The target is a DUF3630 family protein from Idiomarina.

Target sequence: MEDNVITLKSTPPEADHELWVNELCERIGATIREKEWAADQFCWRLSINQRHWLLFYSEICDAVWLQALEEPEATVKALLVEHGYV

Starting antibody Fv, numbered sequentially along each chain: VH: QVQLVESGGGVVRPGRSLRLSCAASGFTIRNYSMNWVRQAPGKGLEWVAYIMAFVNPSYYRDSVKGRFTISRDDSKNTLYLQMNSLRTEDTAVYYCARLSTIRLADGYYYAPMAVWGLGTTVTVSS VL: DIVMTQSPLSLSVTPGEPASISCRSSQSLLRSRGKNRLDWYLQKPGHSPQLLIYLASNRFSGVPDRFSGSGSGTEYTLKISRVEAEDVGVYYCMQGYKLPLTFGQGTKLEIK

Modelled complex:
Amino acid sequence: MEDNVITLKSTPPEADHELWVNELCERIGATIREKEWAADQFCWRLSINQRHWLLFYSEICDAVWLQALEEPEATVKALLVEHGYV
Amino acid sequence: QVQLVESGGGVVRPGRSLRLSCAASGFTIRNYSMNWVRQAPGKGLEWVAYIMAFVNPSYYRDSVKGRFTISRDDSKNTLYLQMNSLRTEDTAVYYCARLSTIRLADGYYYAPMAVWGLGTTVTVSS
Amino acid sequence: DIVMTQSPLSLSVTPGEPASISCRSSQSLLRSRGKNRLDWYLQKPGHSPQLLIYLASNRFSGVPDRFSGSGSGTEYTLKISRVEAEDVGVYYCMQGYKLPLTFGQGTKLEIK
């Protein structure tokens, strides 16, 4: 598995994925730069320590993953582990 | 203008393999999630496999997991279904379908299967 | 897996008369912002399926306004206000809520 893609084991509740995403971002130090829809997925462009990431949420797949657009940092994965996302 | 054309179907014996192709024109296949959907003779529609836009996670109905592989080649603008260890119950017309993004008036987005190919027939018989 | 159940499975209609097709899901298809993940397809004889209605009630581009969809949660209905000869075919509901995507059994509509 490539280090630049991290699949989360938890996913948003049906009712309010936006609050869930905001909480995730606070916990990993991410700033949401854009919100958009990518094909059949929600997509957020994030900035974490001046590096670009994409957060994807697929409702039909019930899946969330992060993709680093640049070299990934170990601190992001460590924070995901700390908060129980992976 | 936007079009999907399947090919690669045929008649084969159980246990053999086929690769189906779905050639896309009028759009860039990388930017869309895609499905394979099949229809056995005289039967209804059945979802087979899904491949996600941009990145390539793929998902399968249980009865084909481990035997079928969905993939795409962005340079050829083509979707594939590699079908191994074929069984008689895999006999069907196979359609590829594109999830087509629609923006609703309230700013919500949805991507129903709005573009379908013509289908290619796979017959698995002894 | 979400089971989709259609009724009736076959329907014979005099031209100009209304038709109604029901679809029930084994669980709620309601998602965020009140969107019911239920789509309707028509497969005309000898053709590929075509999208008619998405998210329970939205007509897809080019679909005549005699087609309408309604419903929420686990119960959905497709109505044709005045059936025409071109409406002949098999109608499928499909849930777009989660994988595996699942279809109803189909409702064959014929002209008397």
């Amino acid at each position: 598995m490539e280090d630049n893609v991290i699949t989360l084991k938890s996913t948003p509740p049906e009712a309010d994925h936006e609050l869930w995403v905001n909480e995730l971002c606070e916990r990993i130090g991410a700033t949401i730069r854009e919100k958009e829809w990518a094909a059949d997925q929600f997509c957020w462009r994030l900035s974490i320590n001046q590096r670009h990431w994409l957060l994807f949420y697929s409702e039909i797949c019930d899946a969330v993953w992060l993709q680093a657009l640049e070299e990934p940092e170990a601190t992001v994965k460590a924070l995901l582990v700390e908060h129980g996302y992976v | 203008q936007v079009q999907l054309v399947e090919s690669g179907g045929g008649v084969v014996r159980p246990g053999r393999s086929l690769r189906l192709s779905c050639a896309a024109s009028g759009f860039t296949i990388r930017n869309y999630s895609m499905n394979w959907v099949r229809q056995a003779p005289g039967k209804g529609l059945e979802w087979v496999a899904y491949i996600m836009a941009f990145v390539n996670p793929s998902y399968y109905r249980d009865s084909v997991k481990g035997r079928f592989t969905i993939s795409r080649d962005d340079s050829k603008n083509t979707l594939y279904l590699q079908m191994n260890s074929l069984r008689t119950e895999d006999t069907a017309v196979y359609y590829c379908a594109r999830l087509s993004t629609i923006r609703l008036a309230d700013g919500y987005y949805y991507a129903p299967m709005a573009v379908w190919g013509l289908g290619t027939t796979v017959t698995v018989s002894s | 897996d979400i089971v989709m159940t259609q009724s009736p499975l076959s329907l014979s209609v005099t031209p100009g008369e209304p038709a109604s097709i029901s679809c029930r899901s084994s669980q709620s298809l309601l998602r965020s912002r009140g969107k019911n993940r239920l789509d309707w397809y028509l497969q005309k004889p000898g053709h590929s399926p075509q999208l008619l209605i998405y998210l329970a009630s939205n007509r897809f581009s080019g679909v005549p306004d005699r087609f309408s969809g309604s419903g929420s949660g686990t119960e959905y209905t497709l109505k044709i206000s005045r059936v025409e000869a071109e409406d002949v075919g098999v109608y499928y509901c499909m849930q777009g809520y989660k994988l595996p995507l699942t279809f109803g059994q189909g409702t064959k509509l014929e002209i008397k």

All structures and outcomes described here are computed, not measured, and come from scoring the interface of predicted complexes.

The first variant, heavy-chain M52Y in CDR-H2, scores far below the starting design. The methionine rests against target Q41, C61 and W65, whereas with tyrosine the model finds no reliable binding arrangement. A rigid aromatic ring is probably too bulky for this space. The starting sequence remains the working design.

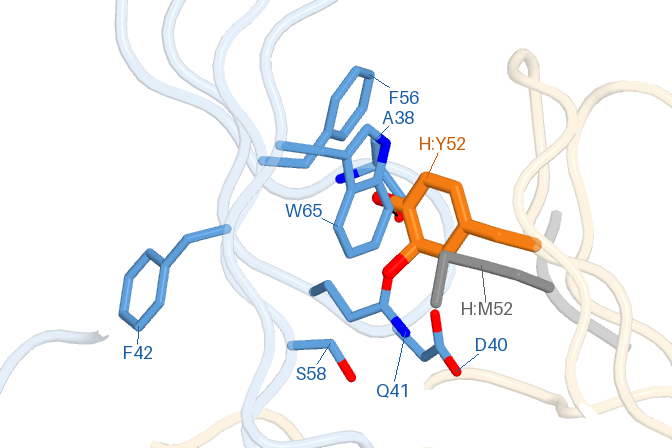
Heavy-chain M52Y among target residues including Q41, F56 and W65, with the old side chain in gray, the new one in orange and the target's residues in blue. In every panel, a dashed line is a polar contact in that particular model; the discussion ignores those that don't recur across predictions.

Heavy-chain S33W, in CDR-H1, is expected to reduce affinity sharply. The small serine hydrogen-bonds to target D40 and Q41, and the tryptophan variant cannot be placed on the target with confidence. Losing the hydroxyl and forcing an indole into a close polar contact could both contribute, so serine stays.

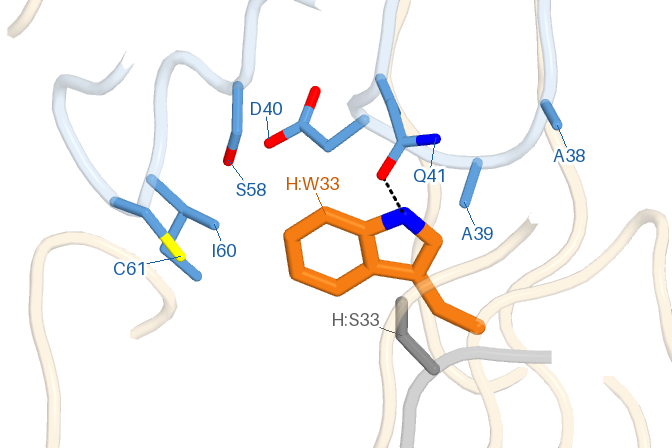
Heavy-chain S33W, with target D40, Q41 and their neighbours.

With heavy-chain Y32W/T101Y, predicted affinity is lower. In CDR-H1, Y32 only grazes target A39, and tryptophan makes no lasting contact. In CDR-H3, T101 lies against target W37 and hydrogen-bonds to the backbone of A39, while tyrosine merely leans on A39. Light-chain Y97 also loses its hydrogen bond to target E14. The lost threonine contacts are a plausible cause, although the two edits are not separated, and neither is kept.

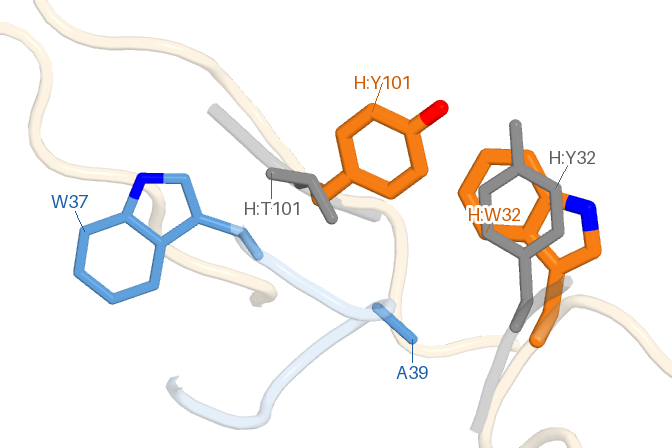
Heavy-chain Y32W/T101Y beside target W37 and A39.

Light-chain K98L, in CDR-L3, scores about level with the working design. Lysine just brushes target I60, and leucine has similarly faint contact with E59, I60 and D62. A side chain so marginal to the interface seems to matter little whether charged or hydrophobic, and the edit is not adopted.

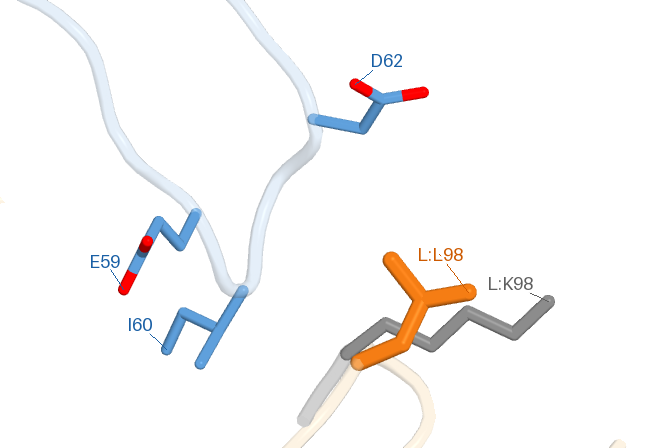
Light-chain K98L near target E59, I60 and D62.

Heavy-chain A53L makes the antibody less likely to bind, by the model. This CDR-H2 alanine sits at the edge of contact with target A39 and Q41. The leucine variant yields no dependable complex, so its contacts cannot explain the result, though there may be too little room for a branched side chain. Alanine is retained.

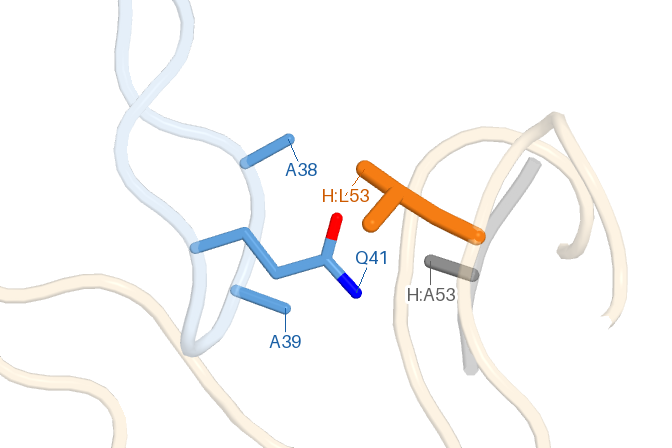
Heavy-chain A53L alongside target A38, A39 and Q41.

The CDR-L1 edit light-chain R31I scores below the working design. Arginine lies along target E59 and hydrogen-bonds to its backbone, whereas isoleucine only skims E14. Contacts also shift on the heavy chain: the A53 backbone bonds to target Q41, F54 meets target F56 and V55 meets target Q67, while Y50 leaves target I60. These gains apparently do not offset removing a long, positive hydrogen-bond donor from an acidic patch, and the edit is dropped.

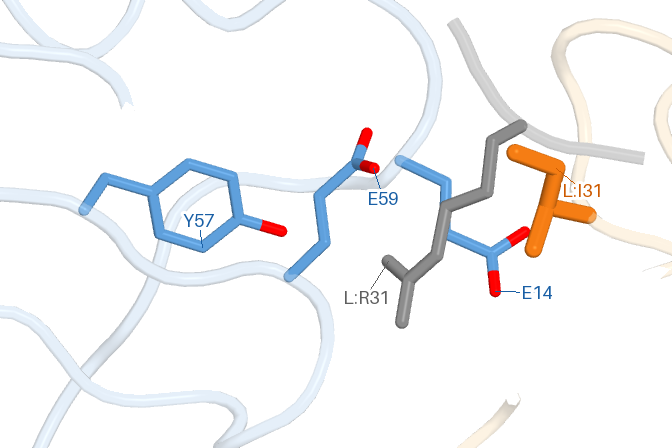
Light-chain R31I with target E14, Y57 and E59.

Heavy-chain Y108S/Y110P, in CDR-H3, is expected to reduce affinity. Y108 hydrogen-bonds to target E59, but serine only grazes W37; proline gives up the faint contact that Y110 has with W37. Elsewhere on the heavy chain, T101 loses its bond to the target A39 backbone, the G107 backbone bonds to target W37, and Y109 and V55 settle against target A39 and V5, respectively. The loop appears to rearrange unfavorably, though neither edit can be singled out. Both tyrosines stay.

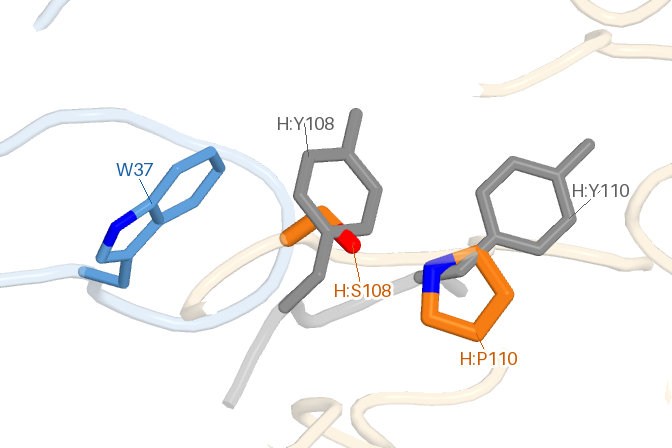
Heavy-chain Y108S/Y110P near target W37, with the old binder superposed on the new pose.

Combining heavy-chain Y109K with light-chain R31K leaves predicted affinity about the same. In CDR-H3, lysine rests on target W37 as the tyrosine does. In CDR-L1, lysine exchanges the arginine's contacts with target E59 for packing against E14, and light-chain L101 replaces heavy-chain Y50 against target I60. Keeping a positive charge near the two glutamates may be why this variant fares better than R31I. The working design is unchanged.

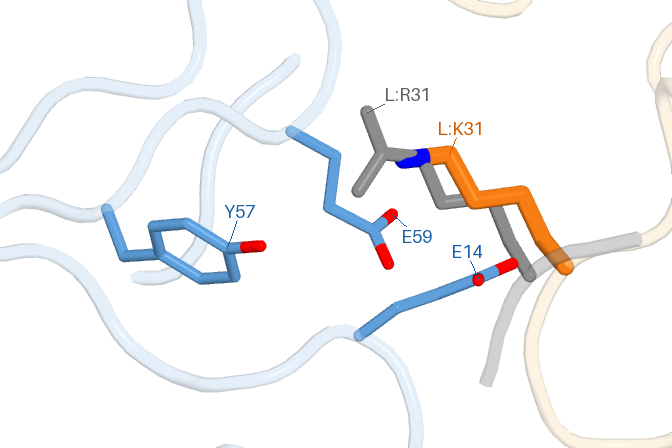
Light-chain R31K with target E14, Y57 and E59.

Predicted affinity is far lower for heavy-chain T101W. Threonine contacts target W37 and the A39 backbone, while tryptophan leaves the placement of the antibody uncertain. Together with the earlier variant containing T101Y, this suggests that the site suits a small hydrogen-bonding residue, able to approach the target's main chain, better than a large ring. Threonine is kept.

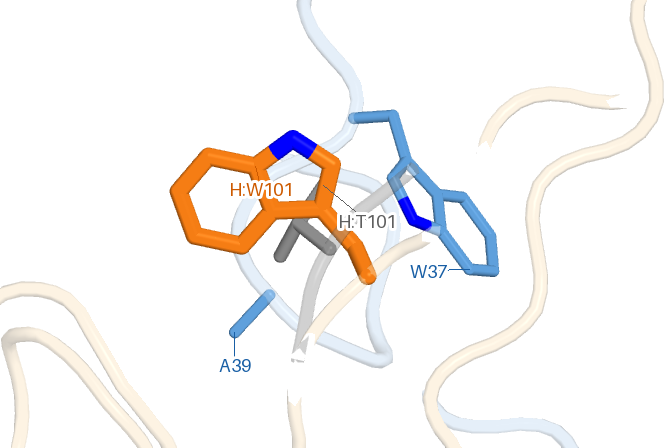
Heavy-chain T101W beside target W37 and A39.

Heavy-chain Y110D scores on a par with the working design. The tyrosine has only glancing contact with target W37, and aspartate has no consistent partner on the target. This CDR-H3 position seems to contribute little directly, since even a negative charge is tolerated near an acidic target. The edit is not carried forward.

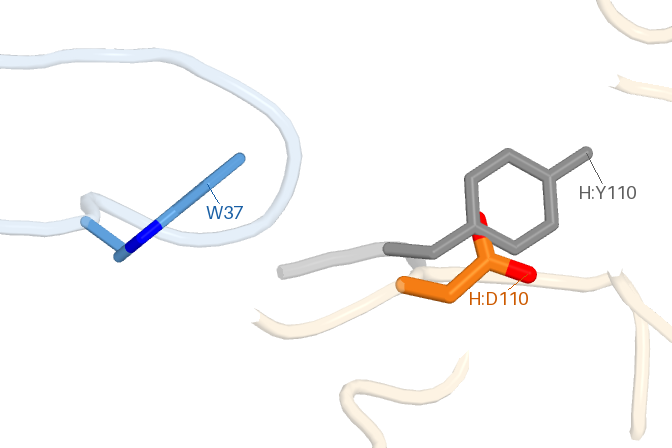
Heavy-chain Y110D near target W37.

By the model, the light-chain R31N variant is less likely to bind. No trustworthy complex emerges to compare with the arginine's hold on target E59. Asparagine can donate hydrogen bonds but is short and neutral, so polarity alone appears insufficient here, and arginine remains.

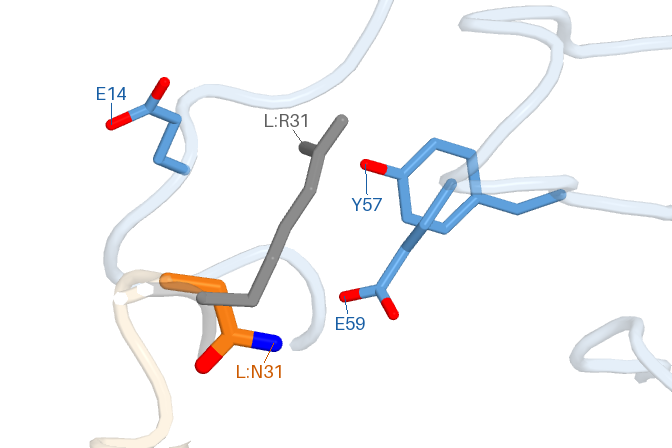
Light-chain R31N with target E14, Y57 and E59, the variant superposed on the earlier design's pose.

Light-chain L99I, in CDR-L3, is expected to have little effect on affinity. Both residues form a backbone-to-backbone hydrogen bond with target I60, although isoleucine loses the leucine's packing against I60 and C61. The main-chain bond, which survives the change in branching, may be the more important part of this contact. Leucine stays in the working design.

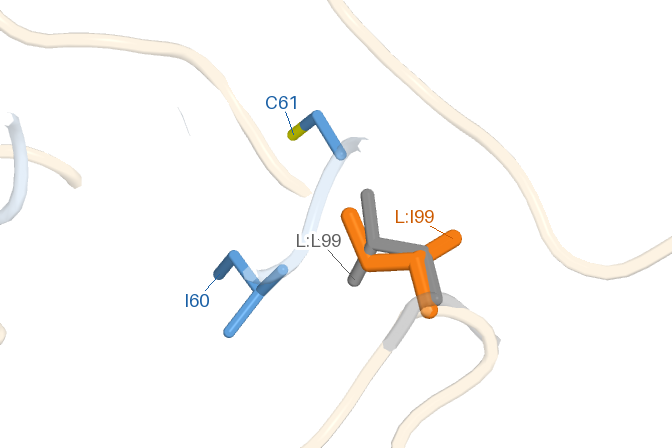
Light-chain L99I beside target I60 and C61.

Light-chain R31E scores far below the working design and is discarded. Where arginine engages target E59, glutamate gives no well-defined complex, plausibly because target E14 and E59 repel it. Charge would account for the whole series at this position: lysine is tolerated in a paired variant, neutral isoleucine and asparagine are unfavorable, and a negative residue is the most costly.

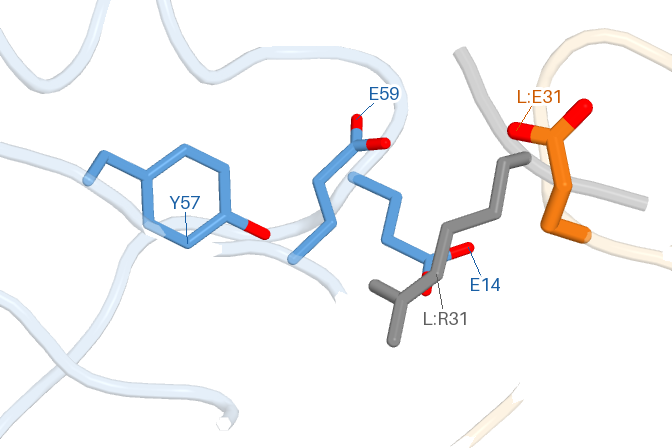
Light-chain R31E with target E14, Y57 and E59.

Heavy-chain P57M, in CDR-H2, is expected to enhance affinity. Proline makes no sustained contact with the target, whereas methionine reaches W65 on one of its strands. A long, flexible side chain can fit against an indole ring, and the added nonpolar contact probably explains the gain, though relief of proline's backbone constraint may also help. This variant becomes the working design.

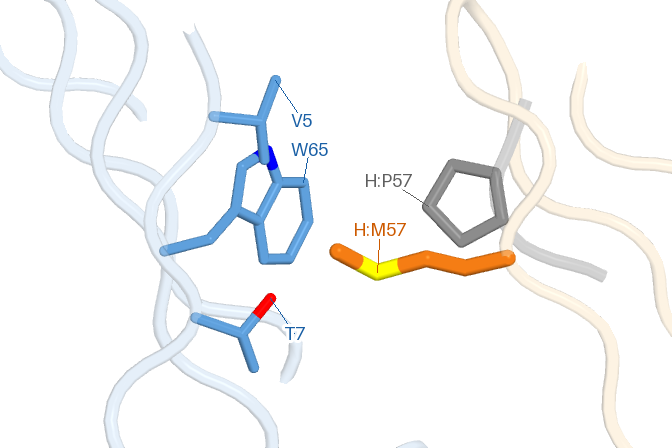
Heavy-chain P57M with target V5, T7 and W65.

On this background, heavy-chain Y109K alone leaves predicted affinity essentially unchanged. Lysine preserves the packing against target W37, presumably through its aliphatic stem, so an aromatic ring seems unnecessary. Heavy-chain T101 gains a hydrogen bond to target W37, while light-chain S32 loses its bond to target E59. The edit is not adopted.

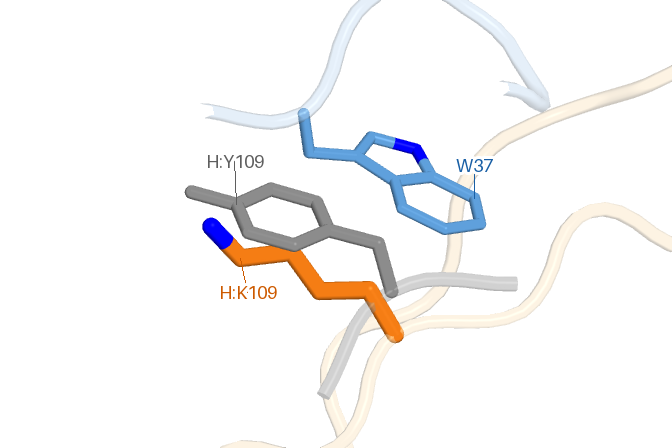
Heavy-chain Y109K beside target W37.

The heavy-chain M57K variant is about as likely to bind as the working design, by the model. Lysine lies against target W65 as methionine does, although the hydrogen bond from light-chain S32 to target E59 is lost. The position appears to need a flexible chain long enough to reach the tryptophan, rather than methionine specifically. Methionine is retained.

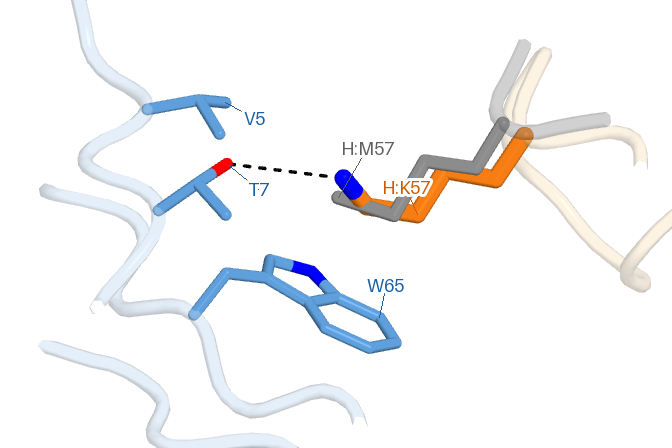
Heavy-chain M57K with target V5, T7 and W65.

Heavy-chain M52P together with light-chain R33D scores above the working design. Proline keeps the contact with target W65 but gives up Q41 and C61. Its heavy-chain neighbours gain contacts: the A53 backbone hydrogen-bonds to target Q41, and F54 and V55 both meet target F56. On the light chain, S32 loses its bond to target E59 and Y97 disengages from target E14, while CDR-L1 position 33 has no stable target contact before or after. A smaller residue at 52 may let CDR-H2 settle closer, but the pair does not isolate either edit. Both are carried forward.

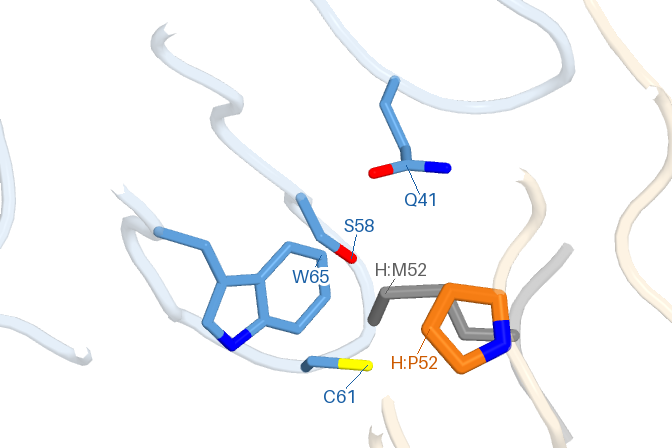
Heavy-chain M52P among target Q41, S58, C61 and W65.

With heavy-chain P52A, predicted affinity is higher than that of the new working design. Alanine and proline both rest against target W65, so the contacts do not explain the difference. Alanine's smaller size or freer backbone may ease the fit of the loop, and a preference for little bulk would agree with the poor result for tyrosine. The edit is kept.

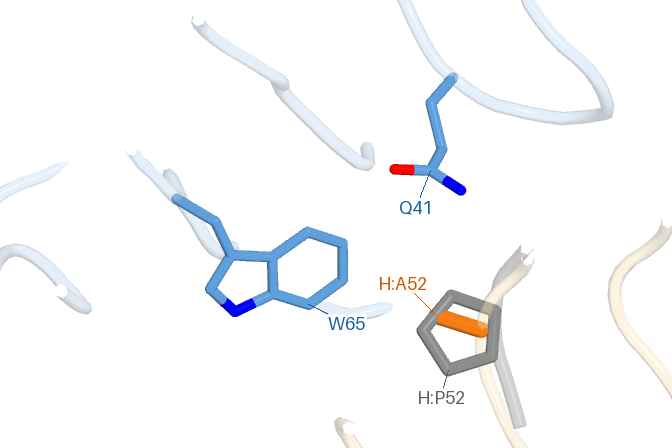
Heavy-chain P52A beside target Q41 and W65.

The best design overall carries heavy-chain M52A/P57M and light-chain R33D. It scores far above the starting design, and its interface is predicted with confidence.

Final sequence: VH: QVQLVESGGGVVRPGRSLRLSCAASGFTIRNYSMNWVRQAPGKGLEWVAYIAAFVNMSYYRDSVKGRFTISRDDSKNTLYLQMNSLRTEDTAVYYCARLSTIRLADGYYYAPMAVWGLGTTVTVSS VL: DIVMTQSPLSLSVTPGEPASISCRSSQSLLRSDGKNRLDWYLQKPGHSPQLLIYLASNRFSGVPDRFSGSGSGTEYTLKISRVEAEDVGVYYCMQGYKLPLTFGQGTKLEIK

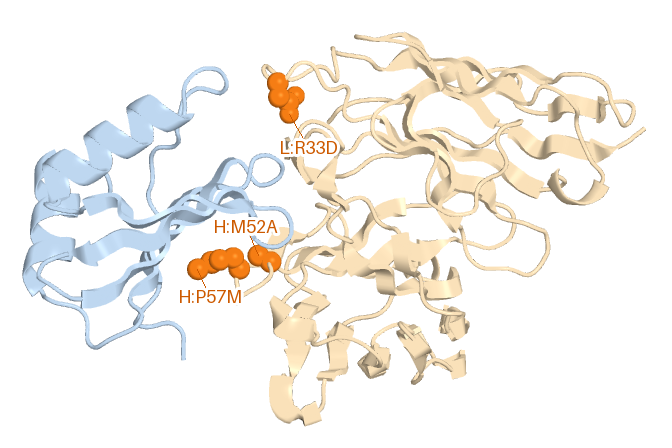
The whole final complex, with the target in pale blue, the binder in pale orange and the side chains that differ from the start as orange spheres.

Against this target, the predictions favor a CDR-H2 that fits closely over the nonpolar strand surface formed by target V5, F56 and W65. Heavy-chain position 52 does best with a small residue, alanine among those tried, and position 57 with a long, flexible one, such as methionine or lysine, that reaches target W65. Between them, heavy-chain A53 offers its backbone to target Q41, while F54 and V55 supply hydrophobic packing. Around target A39 and D40, the favored design keeps small hydroxyl-bearing residues at heavy-chain S33 and T101, along with a hydrogen bond from heavy-chain Y50 to D40. Target W37 accepts either tyrosine or lysine at heavy-chain 109.

At the acidic patch of target E14 and E59, the predictions favor long, positive side chains. In the final design, light-chain R31 forms a salt bridge with E14 and bonds to the E59 backbone, and light-chain R37 forms a salt bridge with E59. Nearby, light-chain 99 bonds to the backbone of target I60 as either leucine or isoleucine, while the edits tried singly at light-chain 98 and heavy-chain 110 change little. The model argues against large aromatic residues at heavy-chain 33, 52 and 101, leucine at heavy-chain 53, the paired heavy-chain edit Y108S/Y110P, and a neutral or, especially, negative residue at light-chain 31.